Q: The target is Immunity protein 22 from Clostridium: MDIKNVLEYLGKNDLTDIEEINEKDGCKVIRFFYDFDKEEMEAARAYSKDECEEEENSDTWYDEYFLPYLNDVAIDNVGEIVEEIMDEFEIEAQFICYDLNKEKYDYLEFVAIFFEEGSHDIEDVLDSLNI

The starting minibinder is: MSRKERRRRKLELAAEGRRLYRRATPEEQERIVEIYARLGVNLLIPPSVPPAWARTRVEGRNIFTRR

The predicted pose of the binder on its target:
């Protein structure tokens, strides 16, 4: 598997700080970030205003509305890109995303594994690498 | 259409679908979600799952595997 083409595809689709951080048992482990733009922030704020009965910027507003919405925007877009990679390069993938918090939500960290063969579990792979 | 333009368009469509969803009966809500999903649009009503992915929650992160 030539991972360079996968890294290039991630980069041309606006994912950032893309790095192969490890490799194990034929799985390439890639870390990258999704950066939120203004329109996405405005959408999350509008969603939260419409759905949350609690005070804007309260813990409930962030934890149950604003951050989950932003998180899901990134997941939807990353999931689409990873599917395209799987189809284009005929490889398998799994990914994780970390949590946002109210002090730092400008971007979201992802880690993916890409592999050609076998049955792999991203949790097991990352645990074995202490990631 | 660029990926950024597509993302913006999807946000607009998701907002439209969500407005319809809010005013719909439970039966209509299921139909609205299905219609938008067939068009490739996630309504982004958290917790949502991208099509073709399964979401599993563990401490501190969400895990996505292909269905």

A: All structures and binding changes here are predictions, not measurements.

Q: How does the binder fare with R18T and L44V together?

A: Predicted binding is weaker. In the binder's first helix, T18 still touches target Y47 but loses arginine's salt bridge to D50. In the loop, the shorter V44 keeps target Y69 and gains Y47, but gives up D72, V73 and D76. Either loss could be responsible.

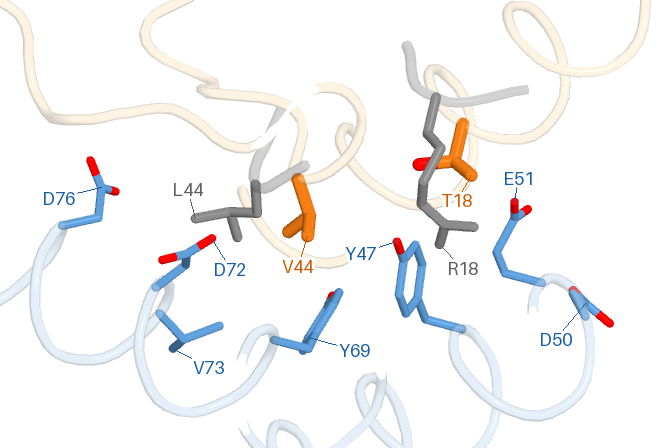
R18T and L44V near target Y47, D50, Y69 and V73, with old side chains gray, new ones orange and target residues blue. Each close-up shows one of several predicted models, with close polar atoms joined by dashes; the description keeps to bonds found in a majority of the models.

Q: What about R66I, in the binder's second strand?

A: It scores below the starting design. Arginine rests against target M86, and isoleucine adds E83 and F95. However, the binder shifts and its K10 loses a salt bridge to target E80, which may outweigh the added packing.

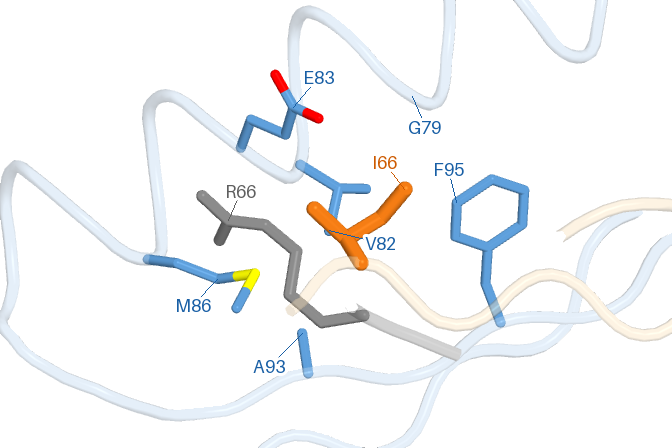
R66I beside target E83, M86 and F95.

Q: And G60W, in the same strand?

A: It underperforms in silico. Glycine only grazes target Y98 and D99, and tryptophan finds no lasting partner. The binder moves and its N42 loses target D76, suggesting that a large side chain is hard to accommodate here.

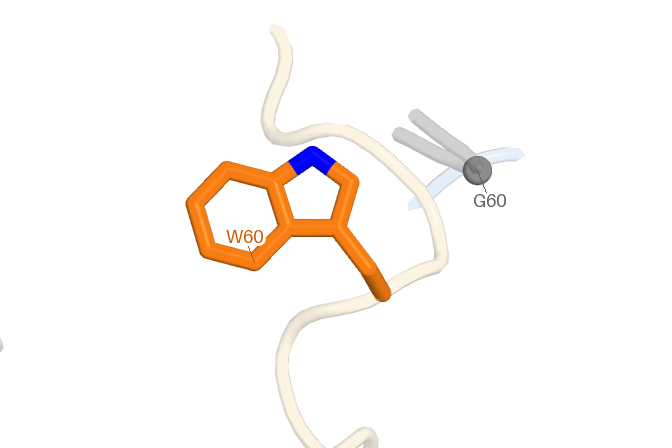
G60W, with the old binder laid onto the new pose.

Q: What does R66Y do?

A: Predicted binding is much weaker. Tyrosine keeps target M86 and adds G79 and F95, but binder N42 loses target D76 and binder L44 loses target V73. As with isoleucine, extra contact here seems to come at a cost elsewhere.

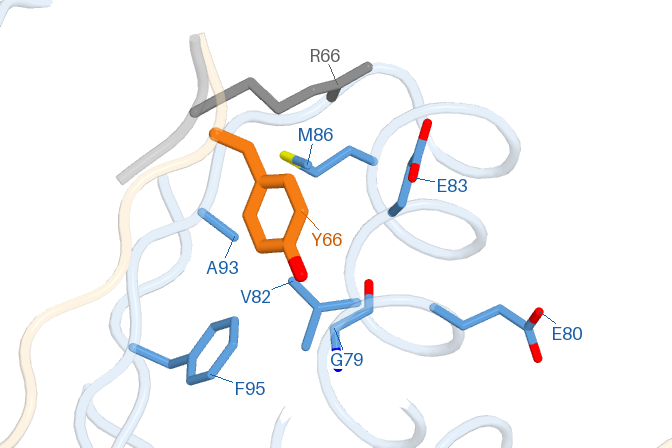
R66Y beside target G79, M86 and F95.

Q: How about R7E, in the first helix?

A: The calculation strongly disfavors it. Arginine lies against target Y34 and N77, whereas the glutamate variant cannot be placed reliably, so its contacts are unknown. A negative charge plausibly suits this acidic surface poorly.

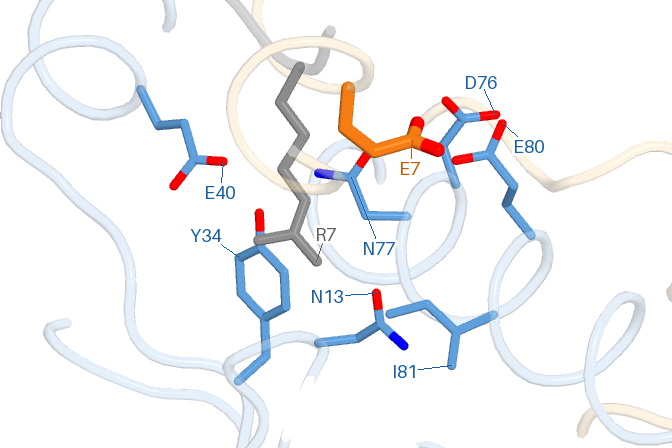
R7E laid onto the earlier pose, near target Y34, E40 and N77.

Q: What happens with G60R?

A: Predicted binding is reduced. Arginine reaches target Y98 and hydrogen-bonds to the backbone of I131, yet the binder shifts and its N42 again loses target D76. Tryptophan and arginine together suggest that this position does better without bulk.

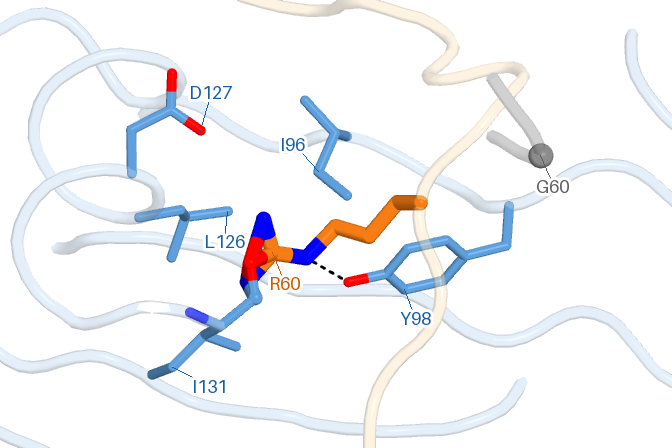
G60R near target Y98 and I131, with the old binder laid onto the new pose.

Q: And N62E, also in the second strand?

A: Predicted binding is stronger, making this variant the incumbent. Both residues form a backbone hydrogen bond with target C97. Glutamate also brings a like charge near target D72, normally a liability, so the contacts do not explain the gain.

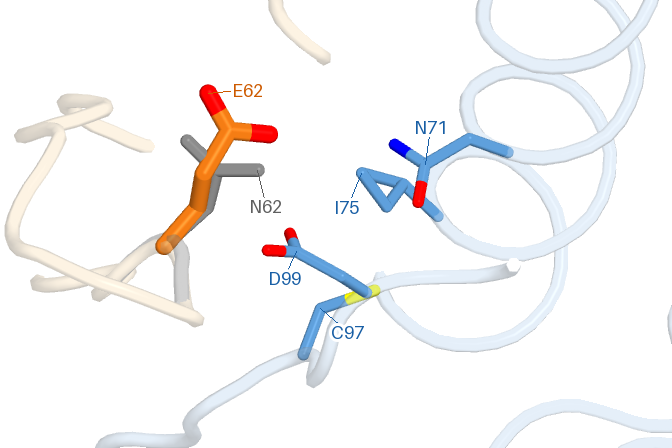
N62E near target N71, I75, C97 and D99.

Q: With E62 in place, what do the loop changes L44I and E59P do?

A: The pair outperforms the incumbent in silico, and both carry forward. Isoleucine touches target Y69, D72, V73 and D76, as leucine does, while neither residue at binder position 59 has a lasting contact. Binder R7 leaves target N77 for hydrogen bonds to Y34 and the D35 backbone and a salt bridge to D37. This variant cannot separate the two changes.

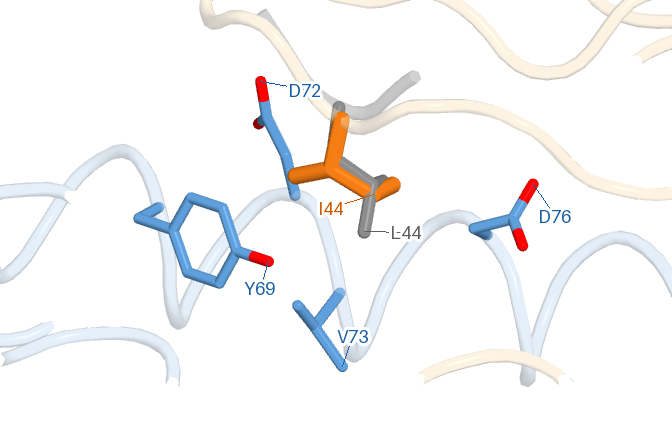
L44I beside target Y69, D72, V73 and D76.

Q: What about S2T, just before the first helix?

A: It scores far below the incumbent. Neither serine nor threonine stays in touch with the target, so local contacts offer no explanation. Elsewhere, binder R7, K10 and R22 lose hydrogen bonds to target D35, N77 and D50, respectively.

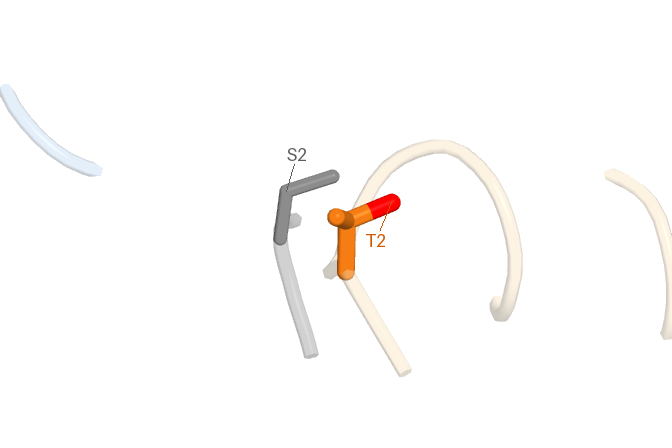
S2T, with no target residue close enough to draw.

Q: How does V58T, in the first strand, compare?

A: Predicted binding is weaker. Valine just brushes target E123, while threonine's hydroxyl bonds to target D99. The binder settles differently, though, and its R7 loses hydrogen bonds to target Y34 and D35, perhaps a poor trade.

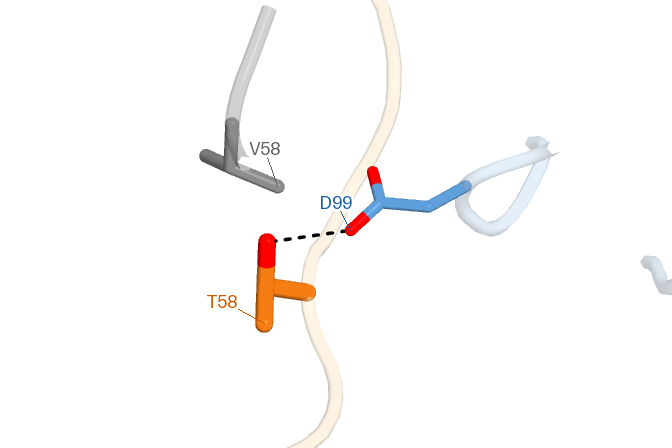
V58T near target D99, with the old binder laid onto the new pose.

Q: And A52P, in the loop before that strand?

A: It underperforms by a wide margin in silico. Alanine and proline both touch target E83, but binder R7 loses target Y34 and its bond to the D35 backbone. Proline may constrain the loop awkwardly, though the local contacts do not show this.

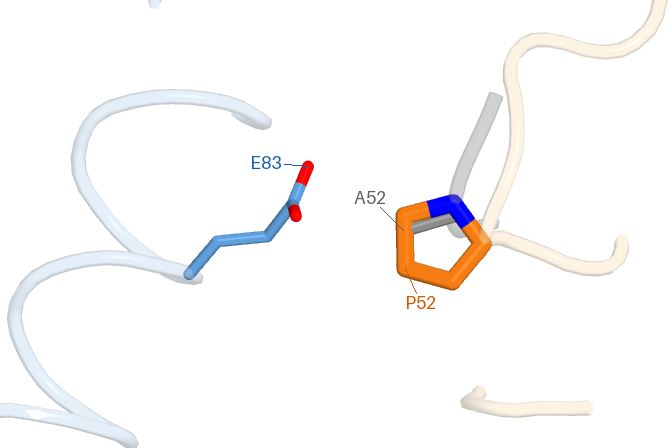
A52P beside target E83.

Q: What does R7Y do?

A: Predicted binding is greatly reduced. In the incumbent, arginine hydrogen-bonds to target Y34 and D35 and forms salt bridges with D37 and E40. Tyrosine instead lies against target V73, D76 and N77, hydrogen-bonding to D76. Taken with R7E, this suggests that the site favors a long, positive side chain.

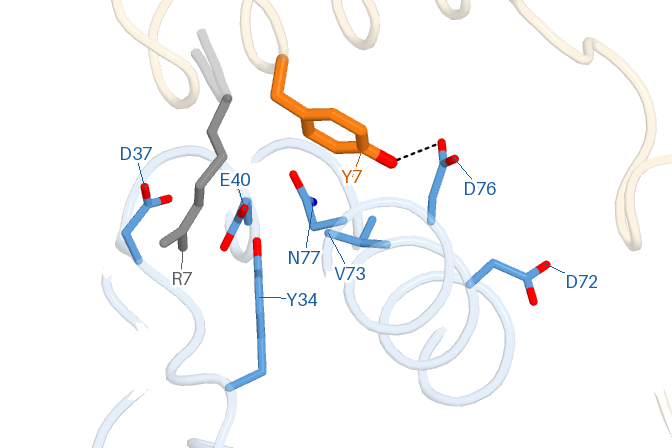
R7Y among target Y34, D37, E40, D76 and N77.

Q: What about E62L?

A: The calculation strongly disfavors it. The backbone hydrogen bond to target C97 disappears, leucine only skims target F95 and I96, and the binder shifts. Asparagine and glutamate both keep that bond, so a polar residue may help hold the strands together.

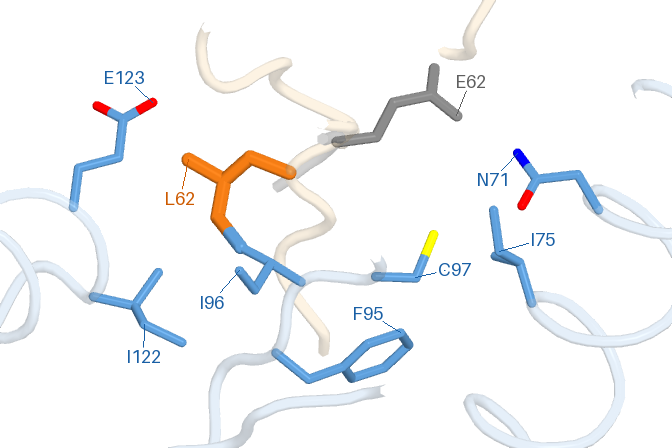
E62L near target F95, I96 and C97.

Q: How does P46G, in the long loop, fare?

A: Predicted binding is much weaker. Proline nestles against target Y47, P68, Y69 and D72, whereas glycine makes only faint contact with the tyrosines. Losing the ring probably costs both nonpolar packing and loop stiffness.

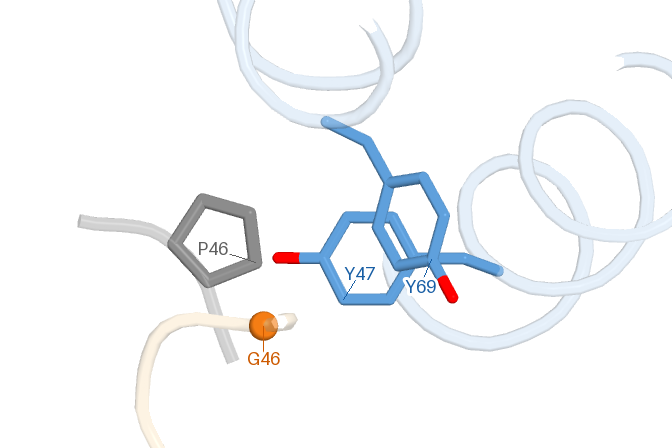
P46G near target Y47 and Y69, with the old binder laid onto the new pose.

Q: And K4H, early in the first helix?

A: Predicted binding is improved, and this becomes the incumbent. Lysine hardly meets target D14, but histidine hydrogen-bonds to it through the binder's backbone, and binder R3 now touches D14 too. The benefit may come from better seating of this end of the helix.

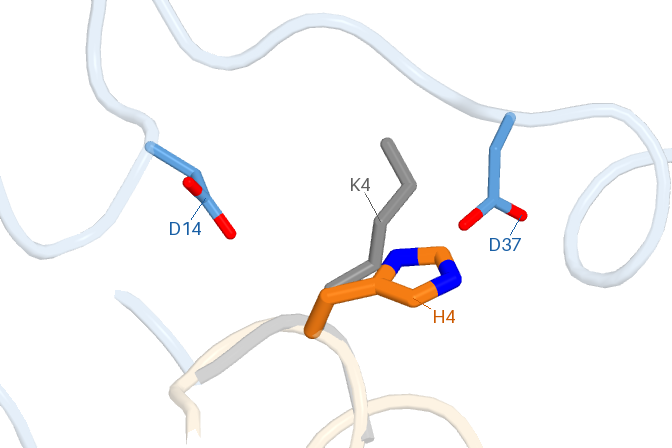
K4H near target D14 and D37.

Q: What happens when P46G is combined with A52E?

A: The pair scores far below the incumbent. Glycine gives up proline's packing and only grazes target D72. Glutamate touches target E83, as alanine does, but puts like charges together. P46G already carries a large penalty alone, so the share due to A52E is unclear.

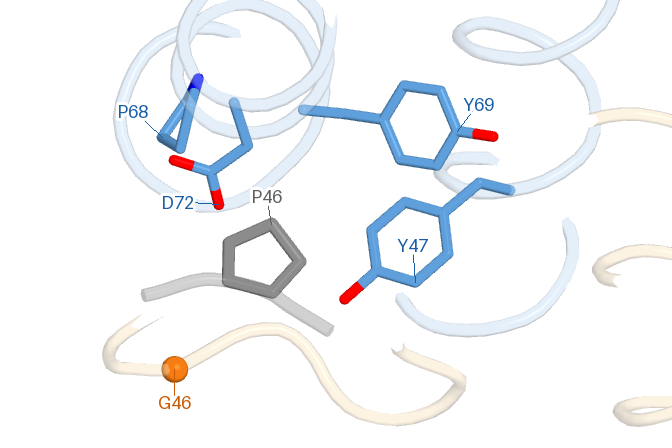
P46G near target Y47, P68, Y69 and D72.

Q: What about W53Y with F64V, one in each strand?

A: Predicted binding is sharply reduced. Tryptophan lies among target G79, V82, E83, M86, A93 and F95 and hydrogen-bonds to the G79 backbone, while tyrosine holds no lasting contact. Phenylalanine touches target I75 and F95 and pairs with the F95 backbone, while valine merely brushes Q94. The binder shifts, plausibly because this largely nonpolar patch is left unfilled, but neither change can be singled out.

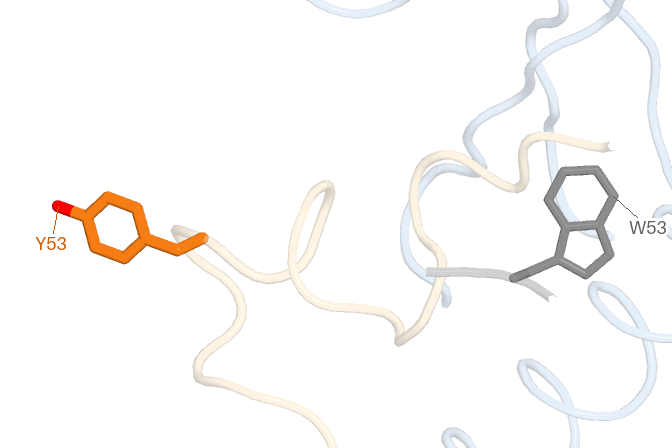
W53Y, with the old binder laid onto the new pose.

Q: And F64V with the loop change S48R?

A: This pair underperforms heavily in silico. Here valine keeps phenylalanine's contacts with target I75 and F95. Arginine trades serine's hydrogen bonds to target D72 for a salt bridge, and also reaches Y47 and P68. Binder N42 loses its hydrogen bond to target D76. The contacts do not clearly explain so large a drop, and either change could contribute.

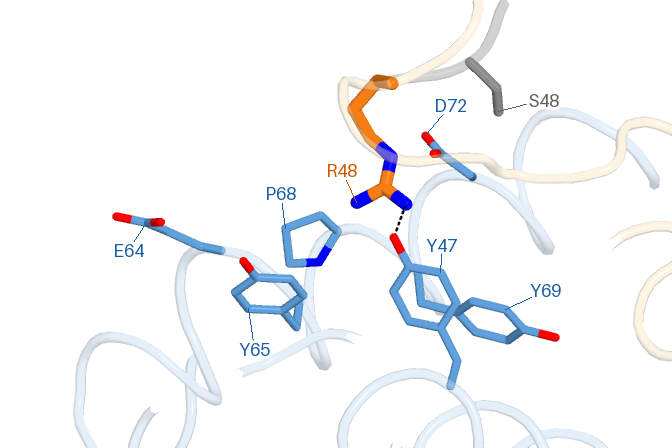
S48R near target Y47, P68 and D72, with the old binder laid onto the new pose.

Q: What does I44L, restoring the original loop residue, do?

A: Predicted binding is weaker. Leucine keeps target Y69, D72 and V73 but loses D76, and binder R18 loses its salt bridge to target D50. Because this change stands alone, it suggests that isoleucine's shape fits better and contributes to the earlier gain alongside E59P.

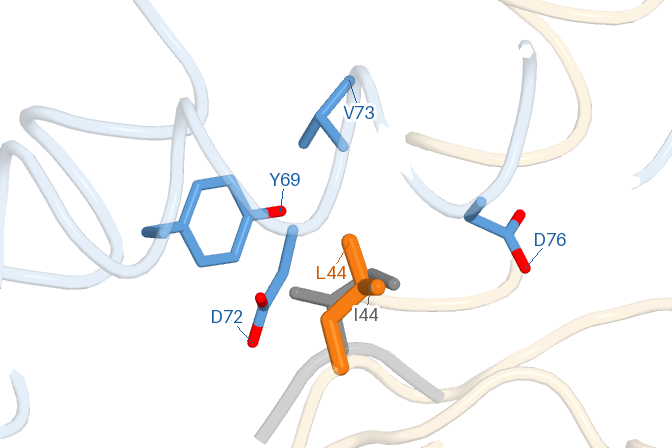
I44L beside target Y69, D72, V73 and D76.

Q: Which design comes out best overall?

A: The one carrying K4H, L44I, E59P and N62E. It scores far above the start, with a confidently predicted interface. Its sequence is: MSRHERRRRKLELAAEGRRLYRRATPEEQERIVEIYARLGVNLIIPPSVPPAWARTRVPGREIFTRR

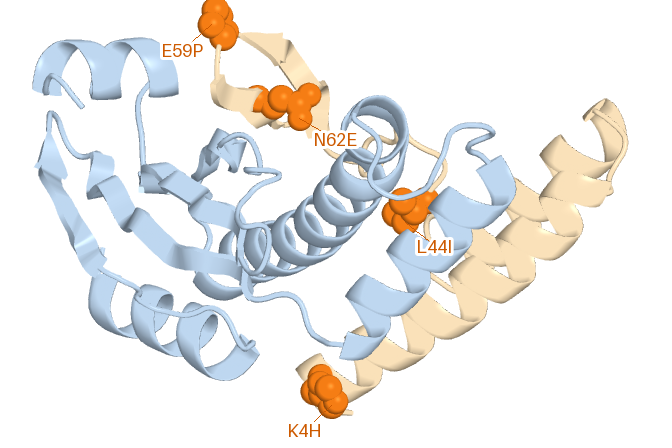
The final complex, with the target pale blue, the binder pale orange and the changed side chains as orange spheres.

Q: What does this target want from a binder?

A: The predictions favor a positively charged helix along its acidic surface. Binder R7 is the best-supported case, reaching target Y34, D37 and E40. Binder R3, R6 and K10 gather around target E80, while binder R18 and R22 meet target D50 and E51. Histidine is preferred to lysine at binder position 4, beside target D14.

In the loop, they favor compact nonpolar packing: binder I44 against target Y69 and V73, and binder P46 against target Y47, P68 and Y69. Polar binder residues N42 and S48 bond to target D76 and D72.

In the strands, the model puts the binder's aromatic W53 and F64 on the patch around target F95, though neither is tested alone. Binder G60, E62 and F64 pair with the target backbone at D99, C97 and F95, with glycine favored at 60 and a polar residue at 62.

The calculation disfavors losing the binder's positive charge at 7 or its ring at 46, adding bulk at 60, and placing threonine at 2 or 58, proline at 52, leucine at 62, or isoleucine or tyrosine at 66. New local contacts often accompany weaker predicted binding when established ones elsewhere are lost.